# Editing an antibody against the ribonuclease P protein

The target was the protein component of ribonuclease P from Actinomycetota, part of the enzyme that trims the 5′ ends of precursor tRNAs. The site was mostly loops, including an acidic stretch, bordered by helices and strands.

Target sequence: MSLIGRLHYRRDFDNLRINGKKVKRGFLSVAFNPGDDFSDGVRVAFAIGRSVGGAVVRNRVKRRLREVFHQMINKQISIPSGDYLIRVFPGAENKSFTCLTQTLEKIVEDLRKDIGSRGY

Starting antibody Fv: VH: EVQLVESGGGLVQPGGSLRLSCAASGFTSSLSKAHWVRQAPGQGLEWVAYINANRGYTSYADSVKGRFTISADTSKNTAYLQMNSLRAEDTAVYYCARVTYLAGPYFYQKAIDYWGQGTLVTVSS VL: DIQMTQSPSSLSASVGDRVTITCRASQSNEYGFAWYQQKPGKAPKLLIYSATNLASGVPSRFSGSRSGTDFTLTISSLQPEDFATYYCQQSDSERRTITFGQGTKVEIK

Predicted complex (target, then binder):
């Protein structure tokens, strides 16, 4: 509930899209921004085009990816605090939950390694 | 190896102005965010100002709003604090500070982990 | 606006004593809460972040805890090098501000 939030403001979305650190693995691309020095949570937004499917399909993919984030917390996978833009490419709608999980976990691992090698 | 170095402190009369600088070196990313924290002689710490240069916004403590301006030149890895209309109560050591990521159980957390040595500002007639 | 009440303002203790410093914060957000140590003539040093996590290189005799808006720093066995002033700190994400407690001076008898 309170651990994974949503992006609400256009300015944060635009900054994430323009200045975010990008990691792509297969059908997912994630832009990440640590954000301001005053927040410590994770906020997630999605960019899912109509090439992935209709509204019902896109909303289902969105819900499944949010569940992956929640399950990473349950596995005690430490997630870098900040803002995430998850761009979803065609094919994601047909992936198993395990495949979505493995893909997003690897992206988070890449982000952790980058942050762990330096400060801000 | 990583350093924050403040400069520009000194003696100034009430109503006067000073500009402090904070030069960053040894960090792998350019200085785009910075804090100023001050400490009056024999007193506690008081946060003063913050800048996020990449997002173009600033915040200030109520005690300095309208008188102080924080800015940054990311190409020079330097943050600045322009202090105008100085008062005796602004007398303090001024620290530049930077937040880093630190490991946590669910998220990497953020805290001020780097401080400069401080620069003394004395406001006296 | 944001208030932070740190107590006590000073204390004297002997080497080996258990020392407890309390800070009541206006928010119950342990992720934005930290403890700092400052020795005379030096910049502050991060001890505890996110209310309970030891910063790198901080001795294990230091610990932090939280109950609601009450935060506690404990030194389990005070050492001579622990003579210093201690500050709690809270972040306010809505206002984009930081507040420090007024400090606790720990003097070694």
């Amino acid at each position: 509930m309170s651990l994974i939030g949503r992006l609400h403001y256009r300015r944060d979305f635009d900054n994430l899209r323009i200045n975010g650190k990008k990691v792509k693995r297969g059908f997912l691309s994630v832009a990440f921004n640590p954000g301001d020095d005053f927040s410590d949570g994770v906020r997630v937004a999605f960019a899912i085009g109509r090439s992935v499917g209709g509204a019902v399909v896109r909303n289902r993919v969105k819900r499944r990816l949010r569940e992956v984030f929640h399950q990473m917390i349950n596995k005690q996978i430490s997630i870098p605090s900040g803002d995430y833009l998850i761009r979803v490419f065609p094919g994601a709608e047909n992936k198993s939950f395990t495949c979505l999980t493995q893909t997003l976990e690897k992206i988070v691992e890449d982000l952790r390694k980058d942050i762990g090698s330096r400060g801000y | 190896e990583v350093q924050l170095v403040e400069s520009g402190g000194g003696l100034v009369q009430p109503g006067g102005s000073l500009r402090l600088s904070c030069a960053a070196s040894g960090f792998t990313s350019s200085l785009s965010k910075a804090h100023w924290v001050r400490q009056a002689p024999g007193q506690g710490l008081e946060w003063v100002a913050y800048i996020n240069a990449n997002r173009g916004y600033t915040s200030y403590a109520d005690s300095v709003k309208g008188r102080f301006t924080i800015s940054a030149d990311t190409s020079k890895n330097t943050a600045y604090l322009q202090m105008n209309s100085l008062r005796a109560e602004d007398t303090a050591v001024y620290y530049c500070a930077r937040v880093t990521y630190l490991a946590g159980p669910y998220f990497y957390q953020k805290a001020i982990d780097y401080w400069g040595q401080g620069t003394l500002v004395t406001v006296s007639s | 606006d944001i208030q932070m009440t740190q107590s006590p303002s000073s204390l004297s203790a002997s080497v080996g004593d258990r020392v407890t410093i309390t800070c009541r914060a206006s928010q119950s957000n342990e992720y934005g809460f930290a403890w700092y140590q400052q020795k005379p003539g030096k910049a502050p040093k991060l001890l505890i972040y996110s209310a309970t996590n030891l910063a790198s290189g901080v001795p294990s005799r230091f610990s932090g805890s939280r109950s609601g808006t009450d935060f506690t720093l404990t030194i389990s066995s005070l050492q001579p090098e622990d003579f210093a002033t201690y500050y709690c700190q809270q972040s306010d994400s809505e206002r984009r501000t930081i507040t420090f407690g007024q400090g606790t001076k720990v003097e070694i008898k």

H: and L: mark the antibody's heavy and light chains, each numbered sequentially; residues without a prefix belong to the target. All structures and outcomes here came from computation, and no affinity was measured.

## 1. Phenylalanine in place of H:Lys110

Phenylalanine in place of H:Lys110, in CDR-H3, was predicted to strengthen binding. The lysine had hydrogen-bonded to the backbone of Pro34, Asp36 and Ser39, whereas the ring lay against Gly35 and Asp37. Elsewhere, H:Arg55 gained a salt bridge with Asp83. The new packing and nearby adjustments may have offset the lost bonds in this setting. The edit was carried forward.

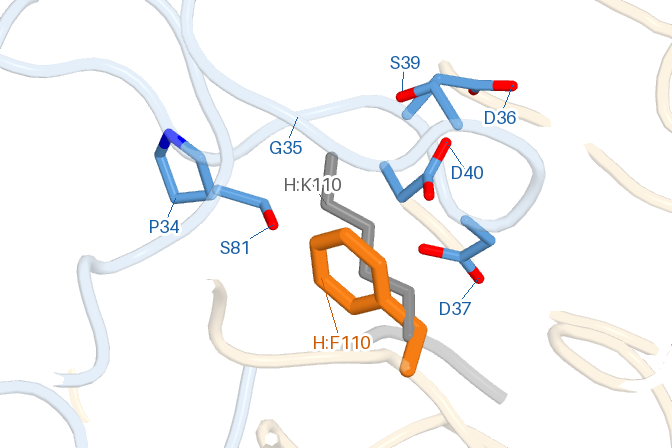
Phenylalanine in place of H:Lys110 near Gly35 and Asp37, with the old side chain gray, the new one orange and target residues blue. The close-ups each come from a single predicted structure, whose polar contacts are dashed; a bond that most other predictions lack is treated as absent in the text.

## 2. Isoleucine in place of H:Leu31, glutamine in place of H:Tyr101

With isoleucine in place of H:Leu31 and glutamine in place of H:Tyr101, the design ranked higher than the best design so far. Neither side chain at H:31, in CDR-H1, made lasting target contact. In CDR-H3, the glutamine gave up the tyrosine's contacts with Phe32, Pro34 and Gly35, but still met Ile115 and hydrogen-bonded to the Ser81 backbone. A slimmer polar residue may have fitted more easily, though neither edit was tested alone. Both were kept.

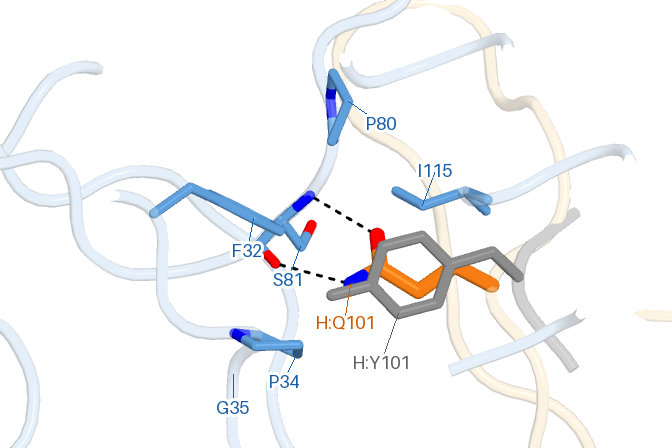
Glutamine in place of H:Tyr101, with Phe32, Pro34, Ser81 and Ile115.

## 3. Arginine in place of H:Tyr106

Arginine in place of H:Tyr106 left the ranking essentially unchanged. Like the tyrosine, it rested against Ile73 and formed a main-chain hydrogen bond with Ile79, and it also reached Leu3. This CDR-H3 position probably relied more on its backbone than on a ring. The edit was not kept.

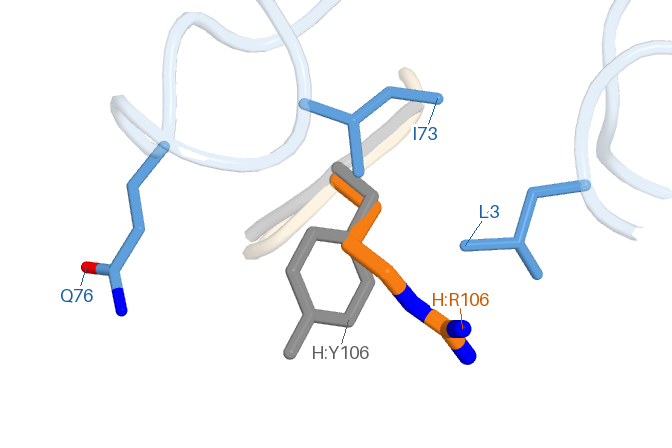
Arginine in place of H:Tyr106, with Leu3, Ile73 and Gln76.

## 4. Asparagine in place of L:Ser91

Predicted binding held about steady with asparagine in place of L:Ser91, in CDR-L3. Both small polar residues sat against Phe38. L:Ser93 gained a hydrogen bond to the Phe38 backbone while L:Tyr31 lost contact with Phe38 and Ser39, perhaps an even trade. Serine stayed.

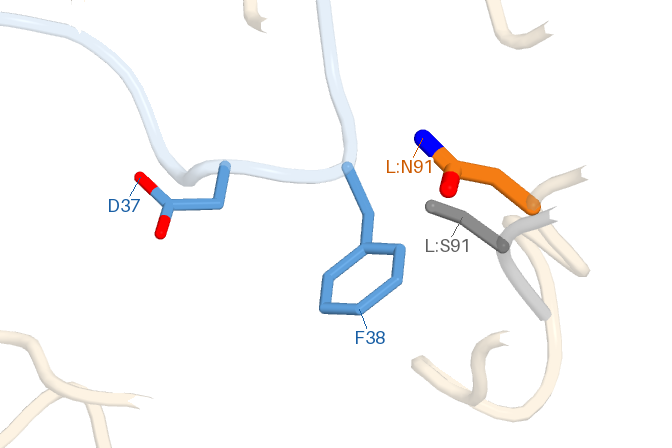
Asparagine in place of L:Ser91, beside Asp37 and Phe38.

## 5. Valine in place of L:Arg96

Valine in place of L:Arg96 was predicted to weaken binding sharply and was dropped. This CDR-L3 arginine had formed a salt bridge with Asp36 while leaning on Phe38. The variant could not be placed reliably on the target, so its contacts were unknown. A short, uncharged valine presumably lacked both the charge and the reach.

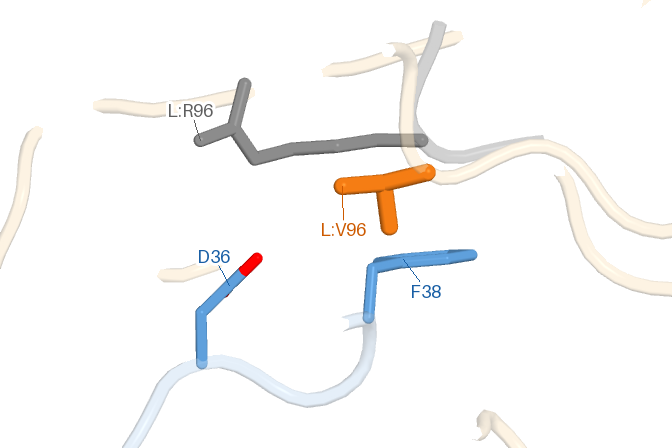
Valine in place of L:Arg96, overlaid on the earlier pose near Asp36 and Phe38.

## 6. Phenylalanine in place of H:Tyr50 and L:Arg96

A design with phenylalanine in place of both H:Tyr50 and L:Arg96 ranked far lower and was discarded. The CDR-H2 tyrosine had lain along Asp36, Asp37 and Phe38, hydrogen-bonding to Asp36 and the Asp37 backbone. No dependable pose emerged. Removing its hydroxyl and the arginine's charge likely left Asp36 short of polar partners, but the hydroxyl's own share was unclear.

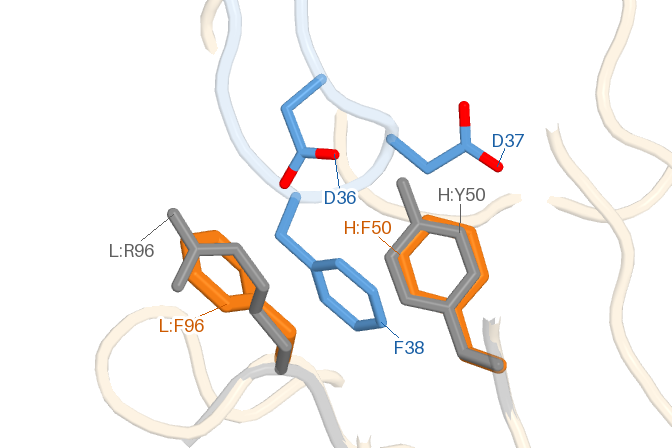
Phenylalanine in place of H:Tyr50 and L:Arg96, overlaid on the earlier pose near Asp36, Asp37 and Phe38.

## 7. Leucine in place of L:Tyr31

Leucine in place of L:Tyr31 made little difference to predicted binding. The CDR-L1 tyrosine had covered Phe38, Ser39 and Asp40, with hydrogen bonds to the target's backbone, while leucine only grazed Asp40. Those contacts apparently added little. Tyrosine was retained.

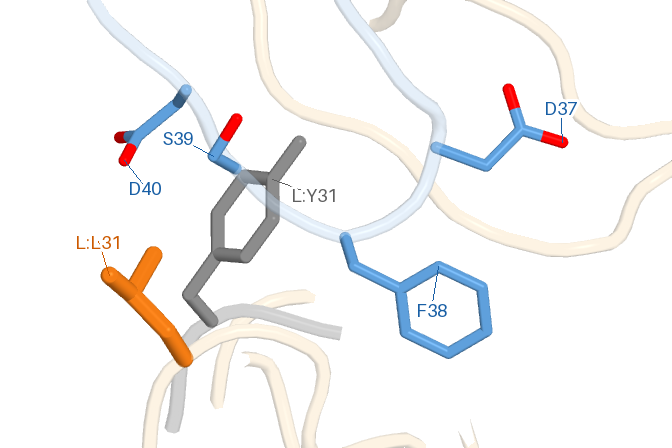
Leucine in place of L:Tyr31, with Phe38, Ser39 and Asp40.

## 8. Serine in place of H:Arg55, arginine in place of H:Tyr108

Together, serine in place of H:Arg55 and arginine in place of H:Tyr108 were predicted to diminish binding greatly. H:Arg55, in CDR-H2, had formed salt bridges with Asp12 and Asp83. H:Tyr108, in CDR-H3, had nestled against Ser78, Ile79, Pro80, Arg112 and Ile115. The variant's placement was too uncertain to interpret. Lost charge pairing, a lost ring or a new positive charge near Arg112 could each have contributed. Neither edit was kept.

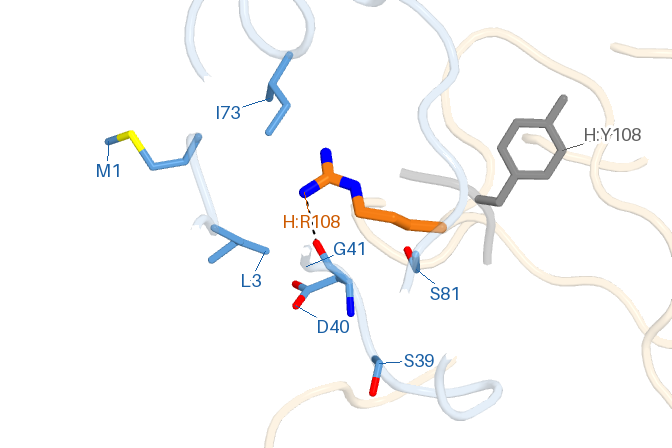
Arginine in place of H:Tyr108, with Leu3, Ser39, Asp40, Ile73 and Ser81.

## 9. Glutamate in place of H:Tyr114

The design with glutamate in place of H:Tyr114 ranked about level with the best design so far. At the end of CDR-H3, the tyrosine had only brushed Arg118 and Gly119. Glutamate formed a salt bridge with Arg118, but H:Thr28 lost its contact there. Charge pairs at an interface's edge compete with water, which may explain the lack of gain. The edit was set aside.

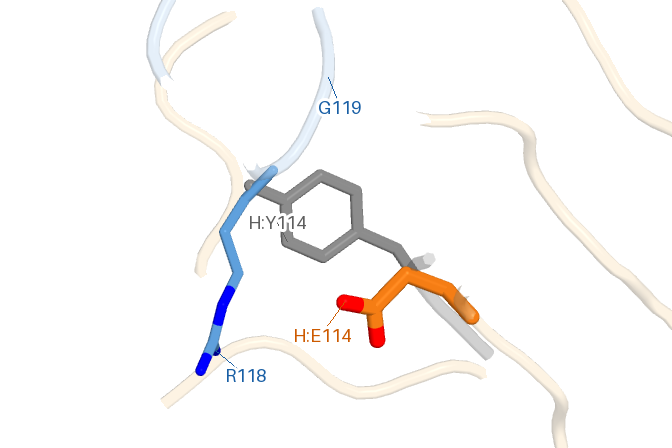
Glutamate in place of H:Tyr114, near Arg118 and Gly119.

## 10. Methionine in place of H:Phe107, threonine in place of L:Asp92

Methionine in place of H:Phe107, combined with threonine in place of L:Asp92, ranked lower. The CDR-H3 ring had occupied a hydrophobic patch of Leu3, Gly41, Val42, Ile73 and Ile79. Methionine met only Leu3, and the main-chain bond from H:Tyr106 to Ile79 disappeared. Either residue at L:92, in CDR-L3, scarcely reached Phe38. Poorer filling of the patch seemed the likelier cause, though it was not isolated. Both edits were dropped.

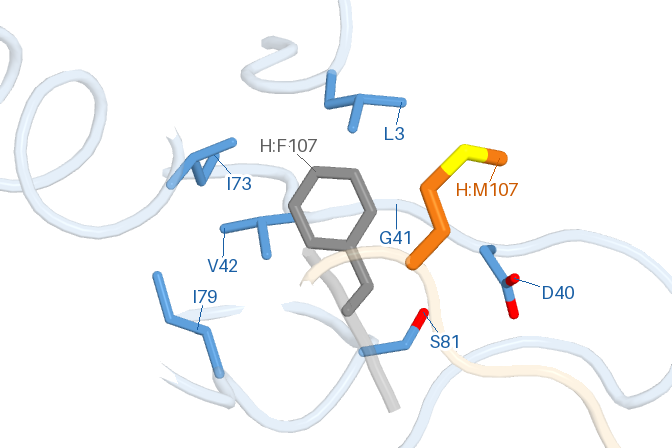
Methionine in place of H:Phe107, with Leu3, Val42, Ile73 and Ile79.

## 11. Glutamine in place of H:Arg55, histidine in place of L:Arg96

Glutamine in place of H:Arg55 plus histidine in place of L:Arg96 was predicted to weaken binding. Glutamine lost the salt bridges to Asp12 and Asp83 and made only glancing contact. Histidine stayed against Phe38 but offered Asp36 a hydrogen bond instead of a salt bridge. H:Tyr50 and H:Asn52 also lost their bonds to Asp36. Largely neutral substitutes seemed to suit this acidic surface less well, and both arginines stayed.

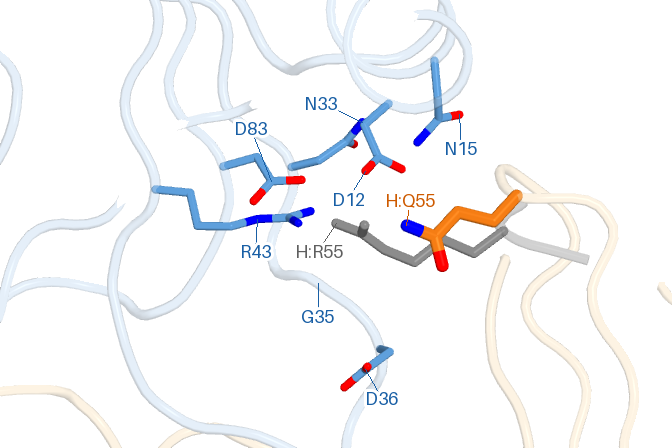
Glutamine in place of H:Arg55, with Asp12, Asn15, Asp36 and Asp83.

## 12. Phenylalanine in place of H:Thr28, asparagine in place of H:Val99

The ranking fell much lower with phenylalanine in place of H:Thr28 and asparagine in place of H:Val99. In CDR-H1, the threonine had touched Arg118; the ring instead met Lys21, Asp114 and Ile115. In CDR-H3, asparagine sat against Asp37 as valine had. The antibody shifted on the target, and H:Tyr106 and H:Tyr108 lost their main-chain bonds to Ile79. That disruption plausibly explained the drop, though either edit could have triggered it. Neither was kept.

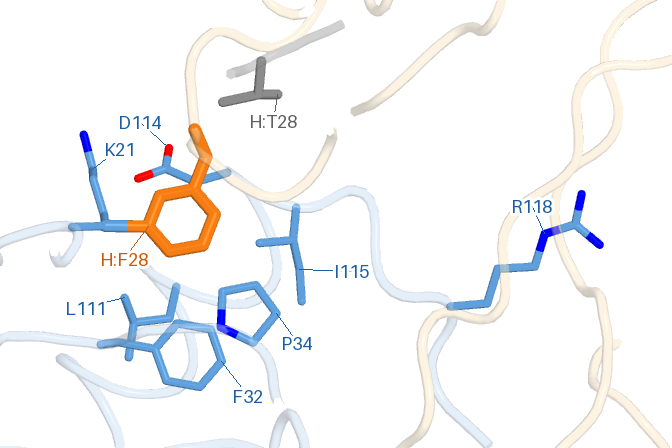
Phenylalanine in place of H:Thr28, with Lys21, Asp114, Ile115 and Arg118.

## 13. Glutamine in place of H:Tyr108, valine in place of L:Ser91

Pairing glutamine in place of H:Tyr108 with valine in place of L:Ser91 was predicted to diminish binding. Valine preserved the contact with Phe38. Glutamine, however, lost the tyrosine's packing around Pro80 and its backbone bonds to Ile79 and Ser81, only skimming Phe38 and Asp40. The ring may have held CDR-H3 in position, although valine's effect could not be separated. The pair was discarded.

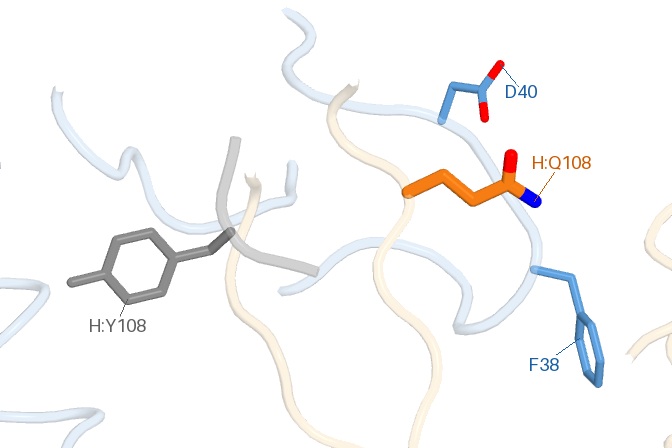
Glutamine in place of H:Tyr108 near Phe38 and Asp40, with the earlier binder overlaid on the new pose.

## 14. Lysine in place of H:Phe110

Lysine in place of H:Phe110 was predicted to boost binding and was kept. The ring had lain across the acidic loop; lysine restored hydrogen bonds to the backbone of Pro34, Asp36 and Ser39 while touching Asp37. The opposite swap had also ranked higher in design 1, and the contacts alone did not explain this. The preference may have depended on the intervening edits at H:31 and H:101.

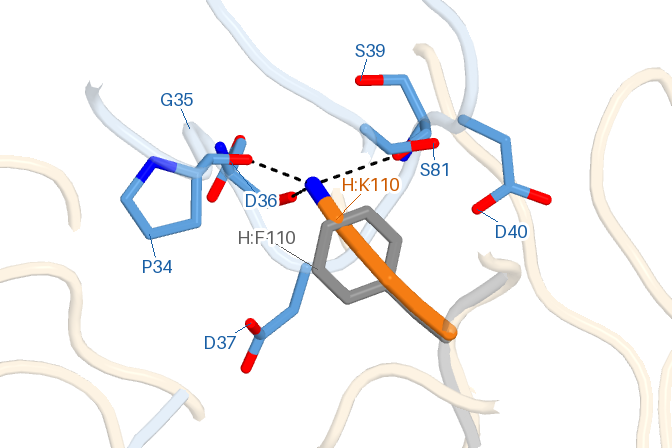
Lysine in place of H:Phe110, with Pro34, Asp36, Asp37 and Ser39.

## What the predictions favored

Design 14 was the best overall and ranked far higher than the start, with a moderately confident predicted interface. Its only net edits were isoleucine in place of H:Leu31 and glutamine in place of H:Tyr101.

Final sequence: VH: EVQLVESGGGLVQPGGSLRLSCAASGFTSSISKAHWVRQAPGQGLEWVAYINANRGYTSYADSVKGRFTISADTSKNTAYLQMNSLRAEDTAVYYCARVTQLAGPYFYQKAIDYWGQGTLVTVSS VL: DIQMTQSPSSLSASVGDRVTITCRASQSNEYGFAWYQQKPGKAPKLLIYSATNLASGVPSRFSGSRSGTDFTLTISSLQPEDFATYYCQQSDSERRTITFGQGTKVEIK

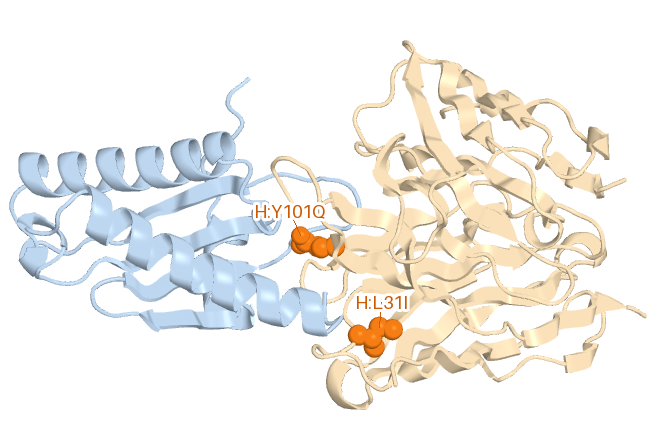
The final complex, with the target pale blue, the binder pale orange and side chains that differ from the start as orange spheres.

Around Asp36, Asp37 and Phe38, the predictions favored positive charges and hydrogen-bond donors with enough reach. The clearest case was L:Arg96, supported by H:Tyr50 and the untested H:Lys33, H:His35 and H:Asn52. Lysine was preferred at H:110 once H:Ile31 and H:Gln101 were present. Paired edits also suggested keeping arginine at H:55, facing Asp12.

On the hydrophobic side, paired edits pointed to aromatic rings: H:Phe107 against Leu3, Val42 and Ile73, and H:Tyr108 against Pro80 and Ile115. H:106, H:114, L:31 and L:91 each tolerated a substitution without gain. The predictions argued against stripping Asp36 of polar partners, replacing those rings with flexible side chains, or disturbing the main-chain pairing between CDR-H3 and Ile79.